Designing a minibinder against the archaeal cation transport regulator ChaB

Target sequence: MPWNSTEDLPEDIRTNLPSKAQEIFLNAFNSAWTGPCKDKASERDPCAFQRAWDAVKNLYRQEGDNWVSKDSITACPVSYS

Starting binder sequence: NEYLDRIARRNLRRLRRKARKNPGRPKVTIMVREGKNLFSLMLDPETDRVAIIPLLGPLAKGGEYYVVDAKDLQ

Predicted starting complex, target first:
């Protein structure tokens, strides 16, 4: 089932991701669930879940128990430094 | 996959306990570190199936996931 808000996300995701990452996760999950994962039958949720994590991993990295934006790590080309 | 089955088996009690503590939730998840790999494990209590999603480490390169019935883990 697609999720209506970040409040519907699993507890560990709500605990470990910052709010912006939770929004990214939610939107990617729902998009995958209604699109590329729609014909996966019982695997529809795992399919969408994996794609949601992929979307988050593109922009965030794990630091200890938390996930932080990659901008502070990989922003070198745009920073004139 | 025997390795991924073992990961799911070792954490199945923890997943089921979490599902009991969160009635009405359609899915429950935990994050598990095993060696260099970080996994997200998701239990669907309606189907009793466990999804293993590699998040970080050598197994996370393909964007793949693995699904197994919990009855096959016991």
């Amino acid at each position: 089932m697609p999720w209506n808000s970040t409040e519907d996300l699993p507890e560990d995701i709500r605990t470990n991701l910052p709010s912006k990452a939770q929004e990214i996760f939610l939107n990617a999950f729902n998009s995958a669930w209604t699109g590329p994962c729609k014909d996966k039958a019982s695997e529809r949720d795992p399919c969408a879940f994996q794609r949601a994590w992929d979307a988050v991993k593109n922009l965030y990295r794990q630091e200890g128990d938390n996930w932080v934006s990659k901008d502070s790590i990989t922003a070198c080309p745009v920073s004139y430094s | 996959n025997e390795y991924l089955d073992r990961i799911a088996r070792r954490n199945l009690r923890r997943l089921r306990r979490k599902a009991r503590k969160n009635p009405g939730r359609p899915k429950v998840t935990i994050m598990v570190r095993e060696g260099k790999n970080l996994f997200s494990l998701m239990l669907d209590p309606e189907t009793d199936r466990v999804a293993i999603i590699p998040l970080l480490g050598p197994l996370a390169k393909g964007g793949e996931y693995y699904v197994v019935d919990a009855k096959d883990l016991q």

Every structure and binding outcome here comes from prediction, and none has been measured.

1. With M31R+R49H+G63Y, affinity for the target will probably stay put. Binder Met31 lies against target Asp12, Asn16 and Trp53. Arg31 gives up the tryptophan but forms a salt bridge to target Asp12 and hydrogen bonds to Asn16 and the Asp65 backbone. Binder His49 loses the arginine's links to target Ser42 and Glu43, while Tyr63 keeps the glycine's backbone hydrogen bond to target Gln50. Gains and losses may cancel. The starting design remains the template, the best design so far, on which each variant is built.

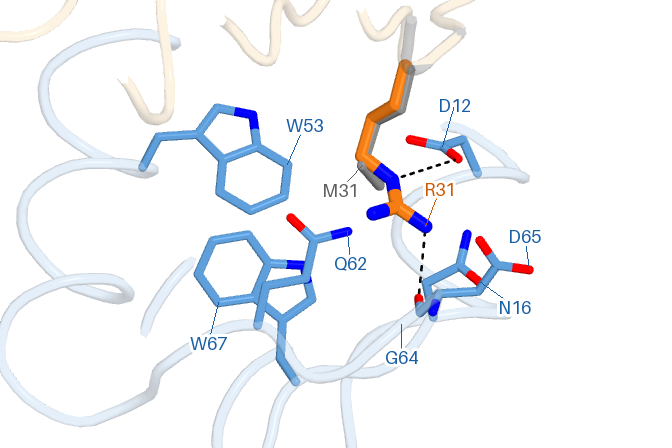
M31R near target Asp12, Asn16, Trp53 and Asp65, with the old side chain gray, the new one orange and target residues blue. In every panel, a dashed line is a polar contact in that particular model; a bond that most other predictions lack is treated as absent in the text.

2. Relative to the template, R6P+R49K+V68I makes the predicted interaction neither stronger nor weaker. Binder positions 6 and 68 have no steady contact with the target before or after. Lys49 only grazes target Ser42 and lacks the arginine's salt bridge to Glu43, which suggests that this bridge is dispensable. The template is unchanged.

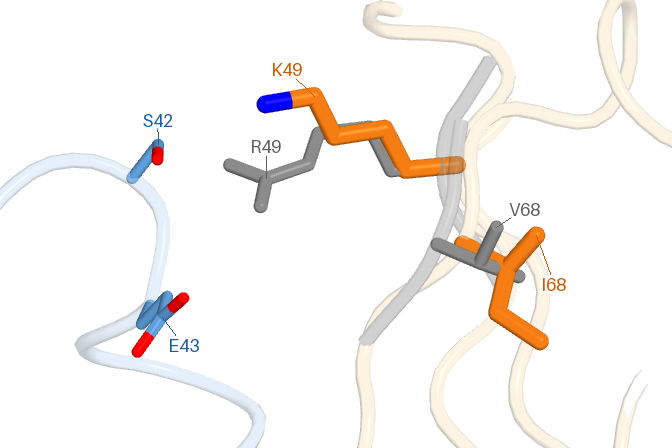
R49K and V68I, shown with target Ser42 and Glu43.

3. A51Y yields a binder that is expected to grip the target less firmly than the template does. Ala51, on the binder's third strand, rests on target Pro46. The variant cannot be placed reliably on the target, so there are no new contacts to explain the loss. The large ring may be hard to accommodate among its present neighbours, and the template keeps alanine.

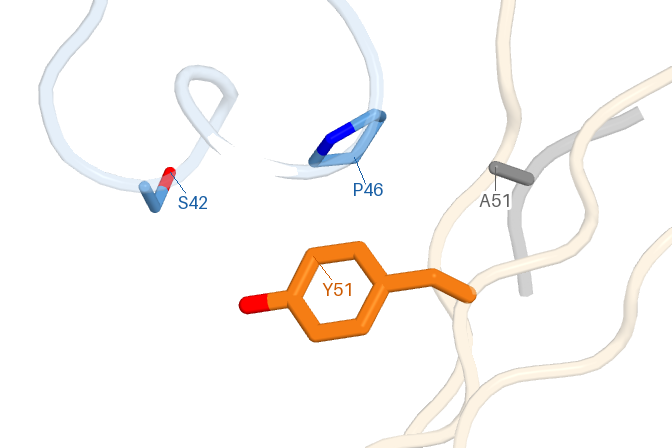
A51Y beside target Ser42 and Pro46.

4. If the binder is given I30T, it is predicted to bind the target better. This replacement puts a smaller, polar side chain on the first strand, yet isoleucine and threonine alike only brush target Asp12. Elsewhere, binder Arg25 approaches the like-charged target Arg14, and binder Gly63 loses its backbone hydrogen bond to target Gln50. These contacts do not explain the gain. The variant becomes the template.

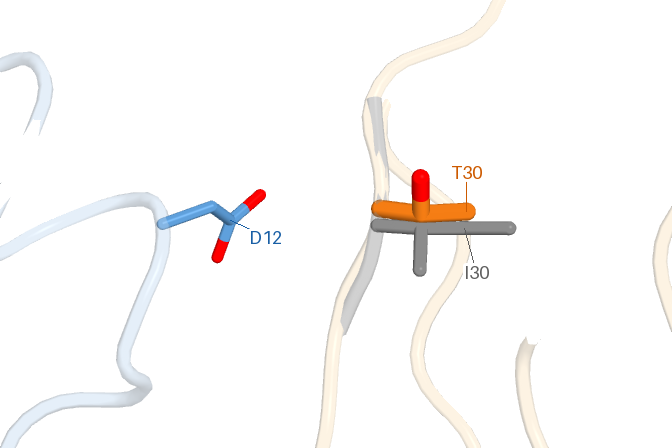
I30T next to target Asp12.

5. In the event of L38M, affinity will probably remain about the same. Leu38, on the binder's second strand, skims target Gln62 and Trp67, whereas methionine settles against Gln62. Exchanging one medium-sized hydrophobic side chain for another seems to matter little here, and the replacement is not kept.

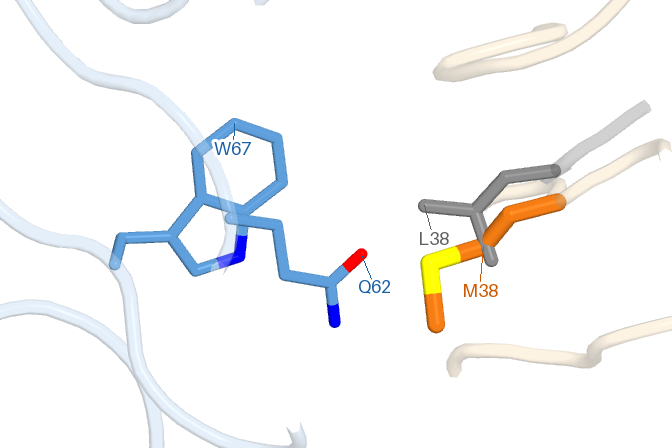
L38M with target Gln62 and Trp67.

6. Compared with the template, N22S leaves the modelled interaction about as strong as before. At this binder loop position, both asparagine and serine make only marginal contact with target Glu11. Binder Arg25 loses a hydrogen bond to the backbone of target Leu9, at no evident cost. The template retains Asn22.

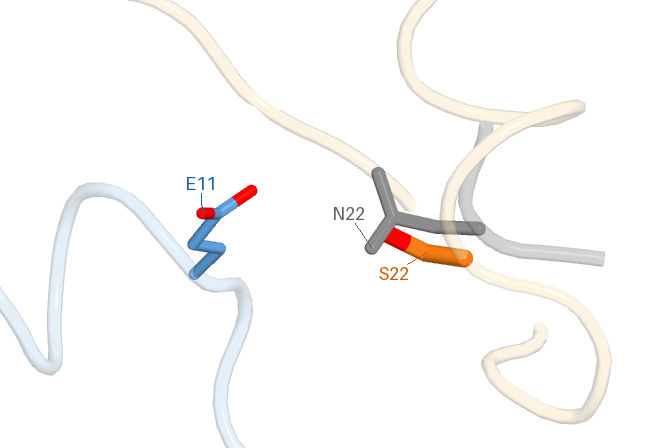
N22S near target Glu11.

7. S40F yields a binder predicted to hold the target more firmly than the template does. Ser40, on the binder's second strand, scarcely reaches target Trp53. Phenylalanine packs against target Ile13, Phe49 and Trp53, and covering this hydrophobic patch plausibly accounts for the gain. Binder Lys18 also acquires a salt bridge to target Asp12, and binder Gly63 a backbone hydrogen bond to target Asp54. S40F joins I30T in the template.

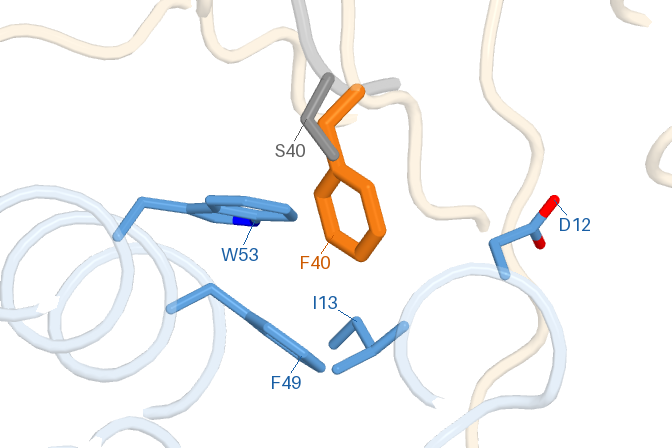
S40F among target Asp12, Ile13, Phe49 and Trp53.

8. Given I53E+L55N+L56F, the binder is expected to bind far worse. In the template these third-strand residues form a hydrophobic row: Ile53 meets target Phe49 and Gln50, Leu55 meets target Trp53, and Leu56 meets target Gln62 and Trp67. No dependable arrangement of the complex emerges for the variant. Burying charged or polar groups against aromatic rings is costly and may be the cause, though no single replacement can be blamed. None is kept.

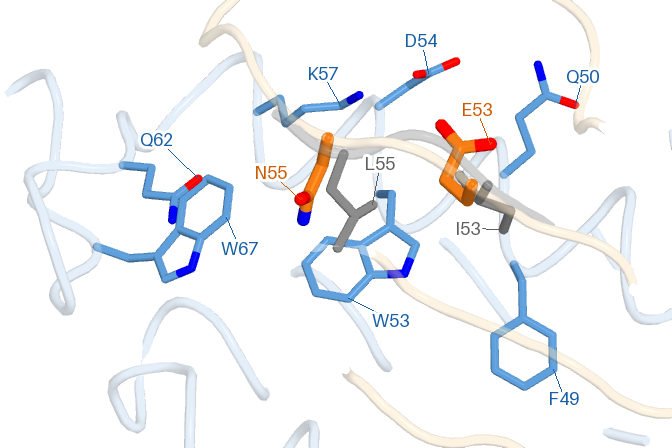
I53E and L55N with target residues including Phe49, Gln50, Trp53 and Lys57.

9. With K18G+T29Q+R33Q, affinity will probably decrease. Binder Lys18 and Arg33 form salt bridges to target Asp12 and Asp65, respectively, and their replacements make no lasting contact. Binder Gln29 still touches target Pro10 but lacks the threonine's hydrogen bond to Asp12. Binder Phe40 also slips off target Ile13 and Trp53, so both polar and hydrophobic losses may contribute. The template stands.

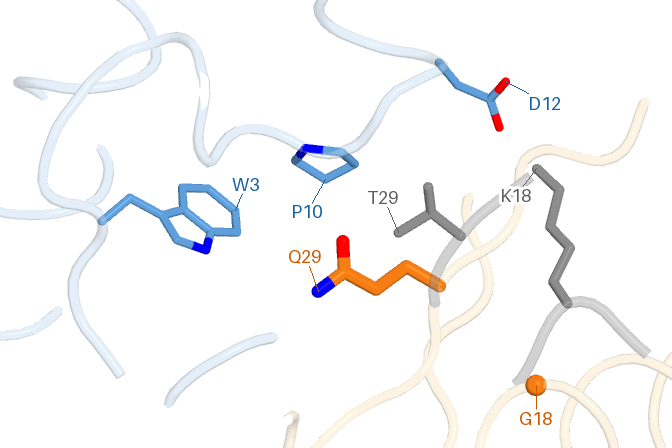
T29Q and K18G with target Trp3, Pro10 and Asp12.

10. Relative to the template, F40H+L56E+Y65L makes the computed interaction much weaker. Binder His40 hydrogen-bonds to target Trp53 but leaves Phe49. Binder Glu56 loses the leucine's packing against target Gln62 and Trp67. In a binder loop, Tyr65 hydrogen-bonds to target Glu43 and spreads over Pro46, Cys47 and Gln50, whereas leucine reaches only Pro46. Packing thins at all three sites, which may together explain the large drop, and the variant is set aside.

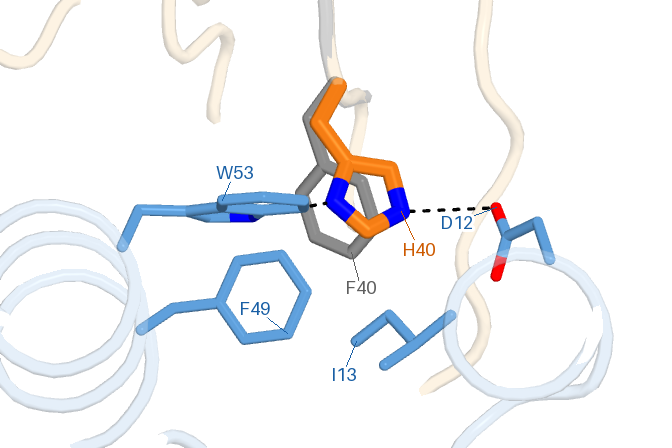
F40H among target Asp12, Ile13, Phe49 and Trp53.

11. A51Y+I53F+L56A yields a binder expected to grip more firmly than the template. Binder Tyr51 keeps the contact with target Pro46 and adds packing and a hydrogen bond to Glu43. Binder Phe53 covers target Pro46 as well as Phe49 and Gln50. Binder Ala56 lets go of target Trp67, which binder Leu55 takes up. A51Y alone is unfavorable in variant 3, so its value appears to depend on the accompanying changes, perhaps the neighbouring Phe53 ring. All three replacements enter the template.

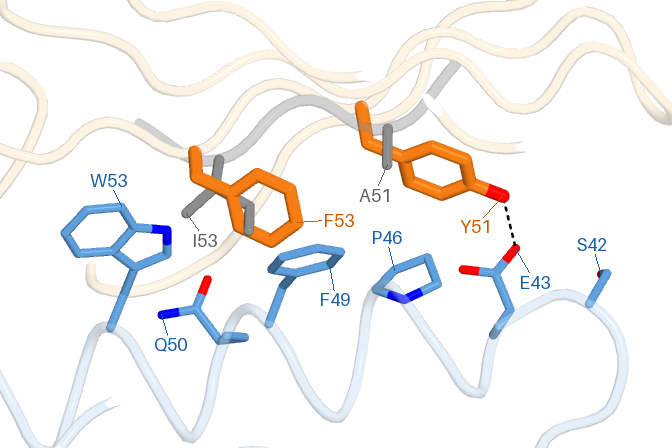
I53F and A51Y with target residues including Glu43, Pro46, Phe49 and Gln50.

12. If the binder is given L55D, it is expected to bind the target far worse. Binder Leu55 lies against target Trp53 and Trp67. Aspartate loses both rings and makes only a backbone hydrogen bond to target Lys57, while binder Ala56 parts from target Gln62. The natural inference is that these tryptophans need a nonpolar partner, a role that a short, strongly hydrated carboxylate fills poorly. Leucine stays.

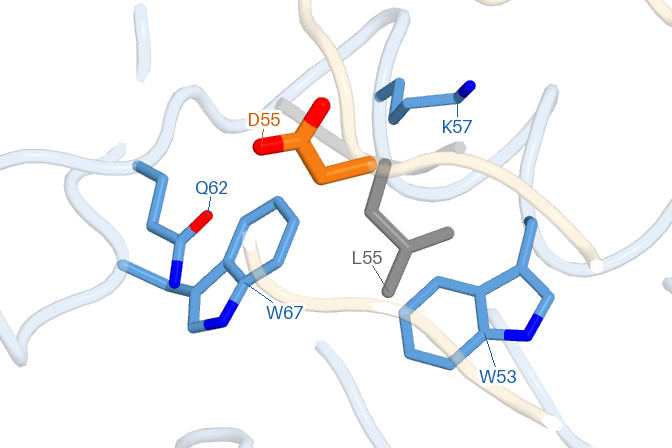
L55D near target Trp53, Lys57, Gln62 and Trp67.

13. In the event of T29S+T30L+F40Y, affinity will probably fall. Binder Ser29 loses the threonine's hydrogen bond to target Asp12, and binder Leu30 remains at the fringe of that same residue. Binder Tyr40 covers target Ile13, Phe49 and Trp53, as phenylalanine does. The lost bond may matter, as may the removal of the threonine favored in variant 4, but the effects cannot be separated. The template is unchanged.

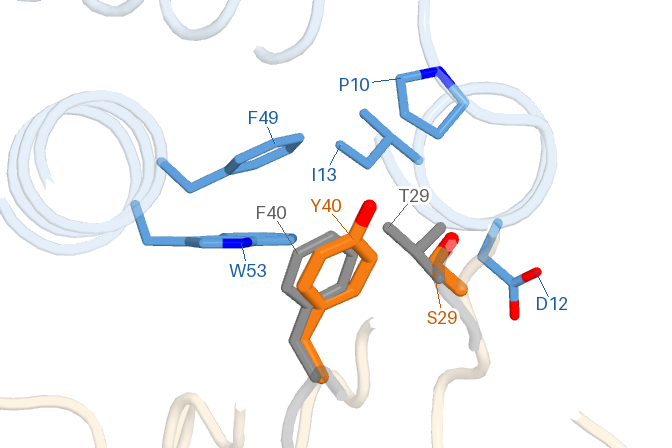
F40Y and T29S with target Pro10, Asp12, Ile13, Phe49 and Trp53.

14. Relative to the template, R25E+F40Q+E64D makes the predicted interaction stronger. Binder Gln40 still packs against target Phe49 and Trp53, and its amide adds hydrogen bonds to Asp12 and Trp53. Target Ile13 passes to binder Met31, and binder Thr30 gains a backbone hydrogen bond to target Asp12. Before and after, binder position 25 has no stable contact and position 64 only grazes target Gln50. Glutamine may suit a site where an acid borders aromatic rings, but its contribution is not isolated. All three replacements are carried forward.

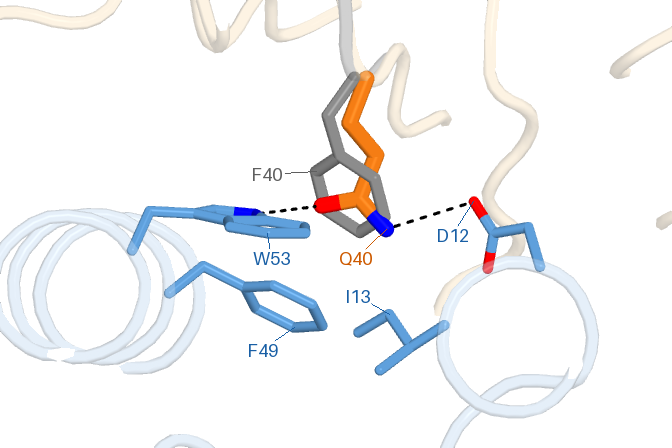
F40Q among target Asp12, Ile13, Phe49 and Trp53.

15. M42K+G63A+Y65R yields a binder predicted to grip far less firmly than the template. Binder Met42 normally rests on target Phe49, and binder Gly63 lightly touches target Gln50 and Asp54. Binder Tyr65 hydrogen-bonds to target Glu43 while covering Pro46 and Gln50. The variant's position on the target is too uncertain for new contacts to be read. Putting charges at two packing positions is a plausible cause, as is restricting a flexible glycine. The variant is dropped.

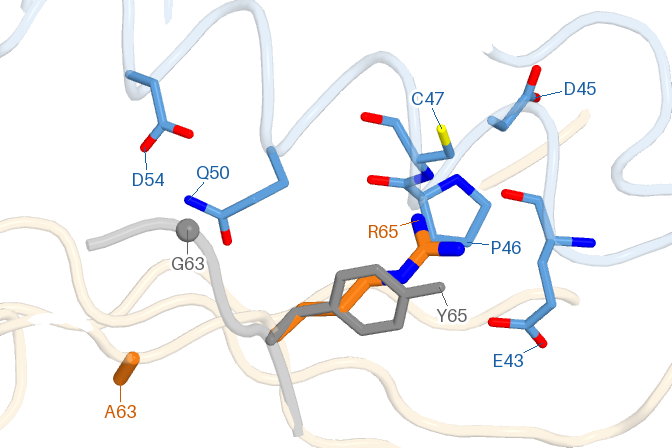
Y65R and G63A, laid onto the template's pose, with target residues including Glu43, Pro46, Gln50 and Asp54.

16. Given P45L+Y51A+G62P, the binder is predicted to bind worse. Binder Ala51 retains target Pro46 but loses the tyrosine's packing and hydrogen bond at Glu43. In the binder's loops, position 45 has no steady contact either way, and position 62 trades a glancing contact with target Lys57 for one with Asp54. The missing tyrosine is the most visible loss, although the proline changes could also alter loop shape. The template stands.

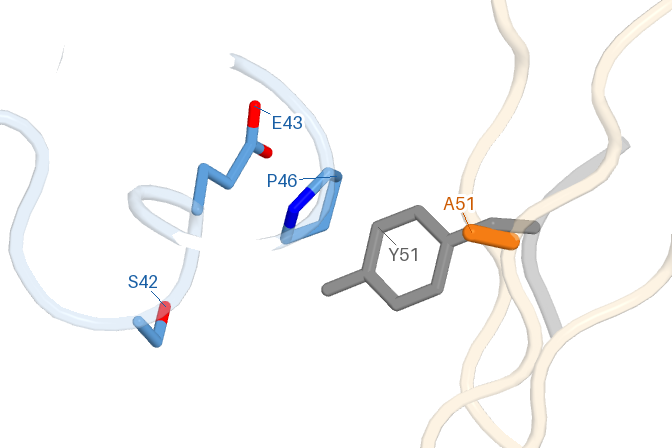
Y51A beside target Ser42, Glu43 and Pro46.

17. With Y51S, affinity will probably drop sharply. Binder Ser51 hardly reaches target Pro46 and no longer engages Glu43, and binder Thr29 and Gln40 both come away from target Phe49. This single replacement shows that the tyrosine matters in the present template. A hydroxyl alone seems insufficient, presumably because the ring supplies both reach and packing surface. Tyrosine is retained.

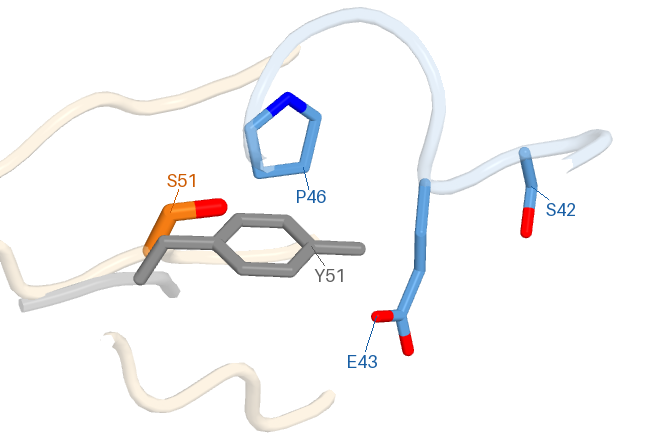
Y51S beside target Ser42, Glu43 and Pro46.

18. Compared with the template, Y51R makes the modelled interaction weaker. Binder Arg51 lies against target Pro46 and forms a salt bridge to Glu43, but binder Arg49 loses its own bridge to that glutamate, and binder Phe53 leaves target Trp53. The new bridge thus seems merely to displace an existing one. Arginine's length may explain why it costs less than serine, but the template keeps tyrosine.

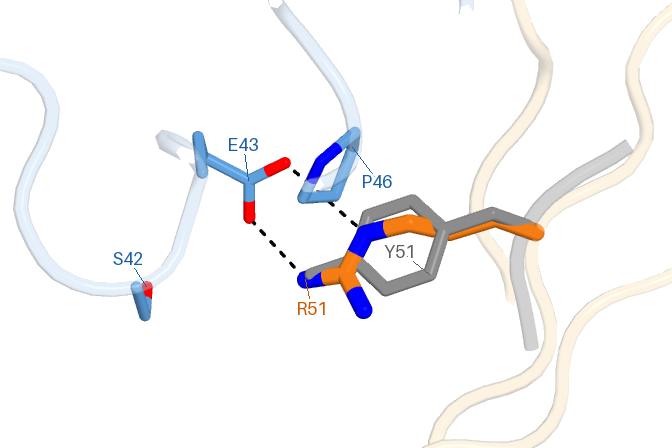
Y51R beside target Ser42, Glu43 and Pro46.

19. F53T yields a binder expected to hold the target much less firmly than the template does. Binder Phe53 spans target Pro46, Phe49, Gln50 and Trp53, whereas threonine maintains contact with none of them. Binder Gln40 also loses its hydrogen bond to target Asp12. Threonine is probably too small and polar to cover this helical surface, and it is not adopted.

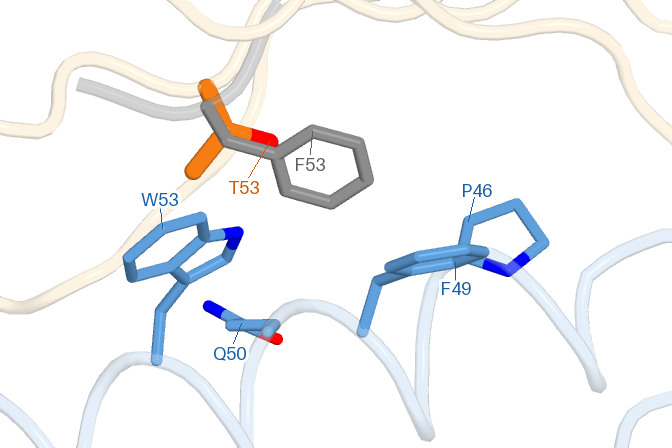
F53T with target Pro46, Phe49, Gln50 and Trp53.

The best design overall is variant 14, which is predicted to bind far better than the starting design. It differs from the start by R25E+I30T+S40Q+A51Y+I53F+L56A+E64D, and its interface is modelled with confidence.

Final binder sequence: NEYLDRIARRNLRRLRRKARKNPGEPKVTTMVREGKNLFQLMLDPETDRVYIFPLAGPLAKGGDYYVVDAKDLQ

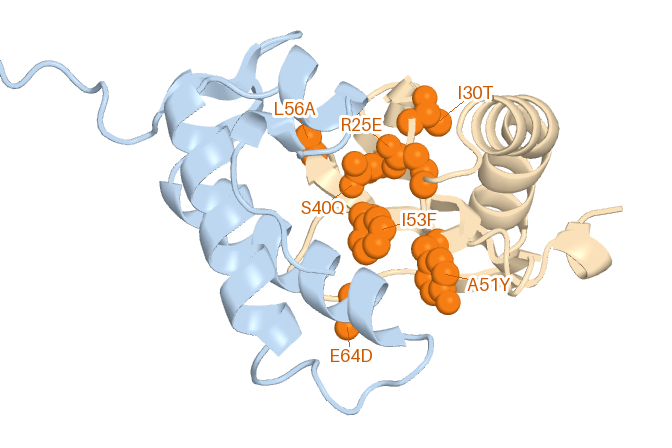
The whole final complex, with the target pale blue, the binder pale orange and side chains that differ from the start as orange spheres.

The predictions favor a binder whose third strand covers the target's nonpolar surface from Pro46 through Phe49 and Trp53 to Trp67. Single replacements give the clearest support to a large hydrophobic side chain at binder position 53, a nonpolar one such as leucine at 55, and a tyrosine at 51 that also reaches target Glu43. That tyrosine is favored alongside binder Phe53 and Ala56, but not when added alone to the starting design.

At binder position 40, the predictions favor a side chain long enough to reach target Phe49 and Trp53. Phenylalanine improves on serine, and the glutamine of the best combination adds hydrogen bonds. Threonine is preferred to isoleucine at binder position 30, for reasons the contacts leave unclear. Evidence from combined replacements, which is less certain, supports keeping binder Tyr65 and Met42 for packing, and binder Lys18, Thr29 and Arg33 as partners for the target's acidic residues.

The changes to avoid are shrinking the rings at binder positions 51 and 53 and putting charged groups where the binder covers the target's aromatic residues. In these models, a new salt bridge gained at the expense of packing brings no improvement.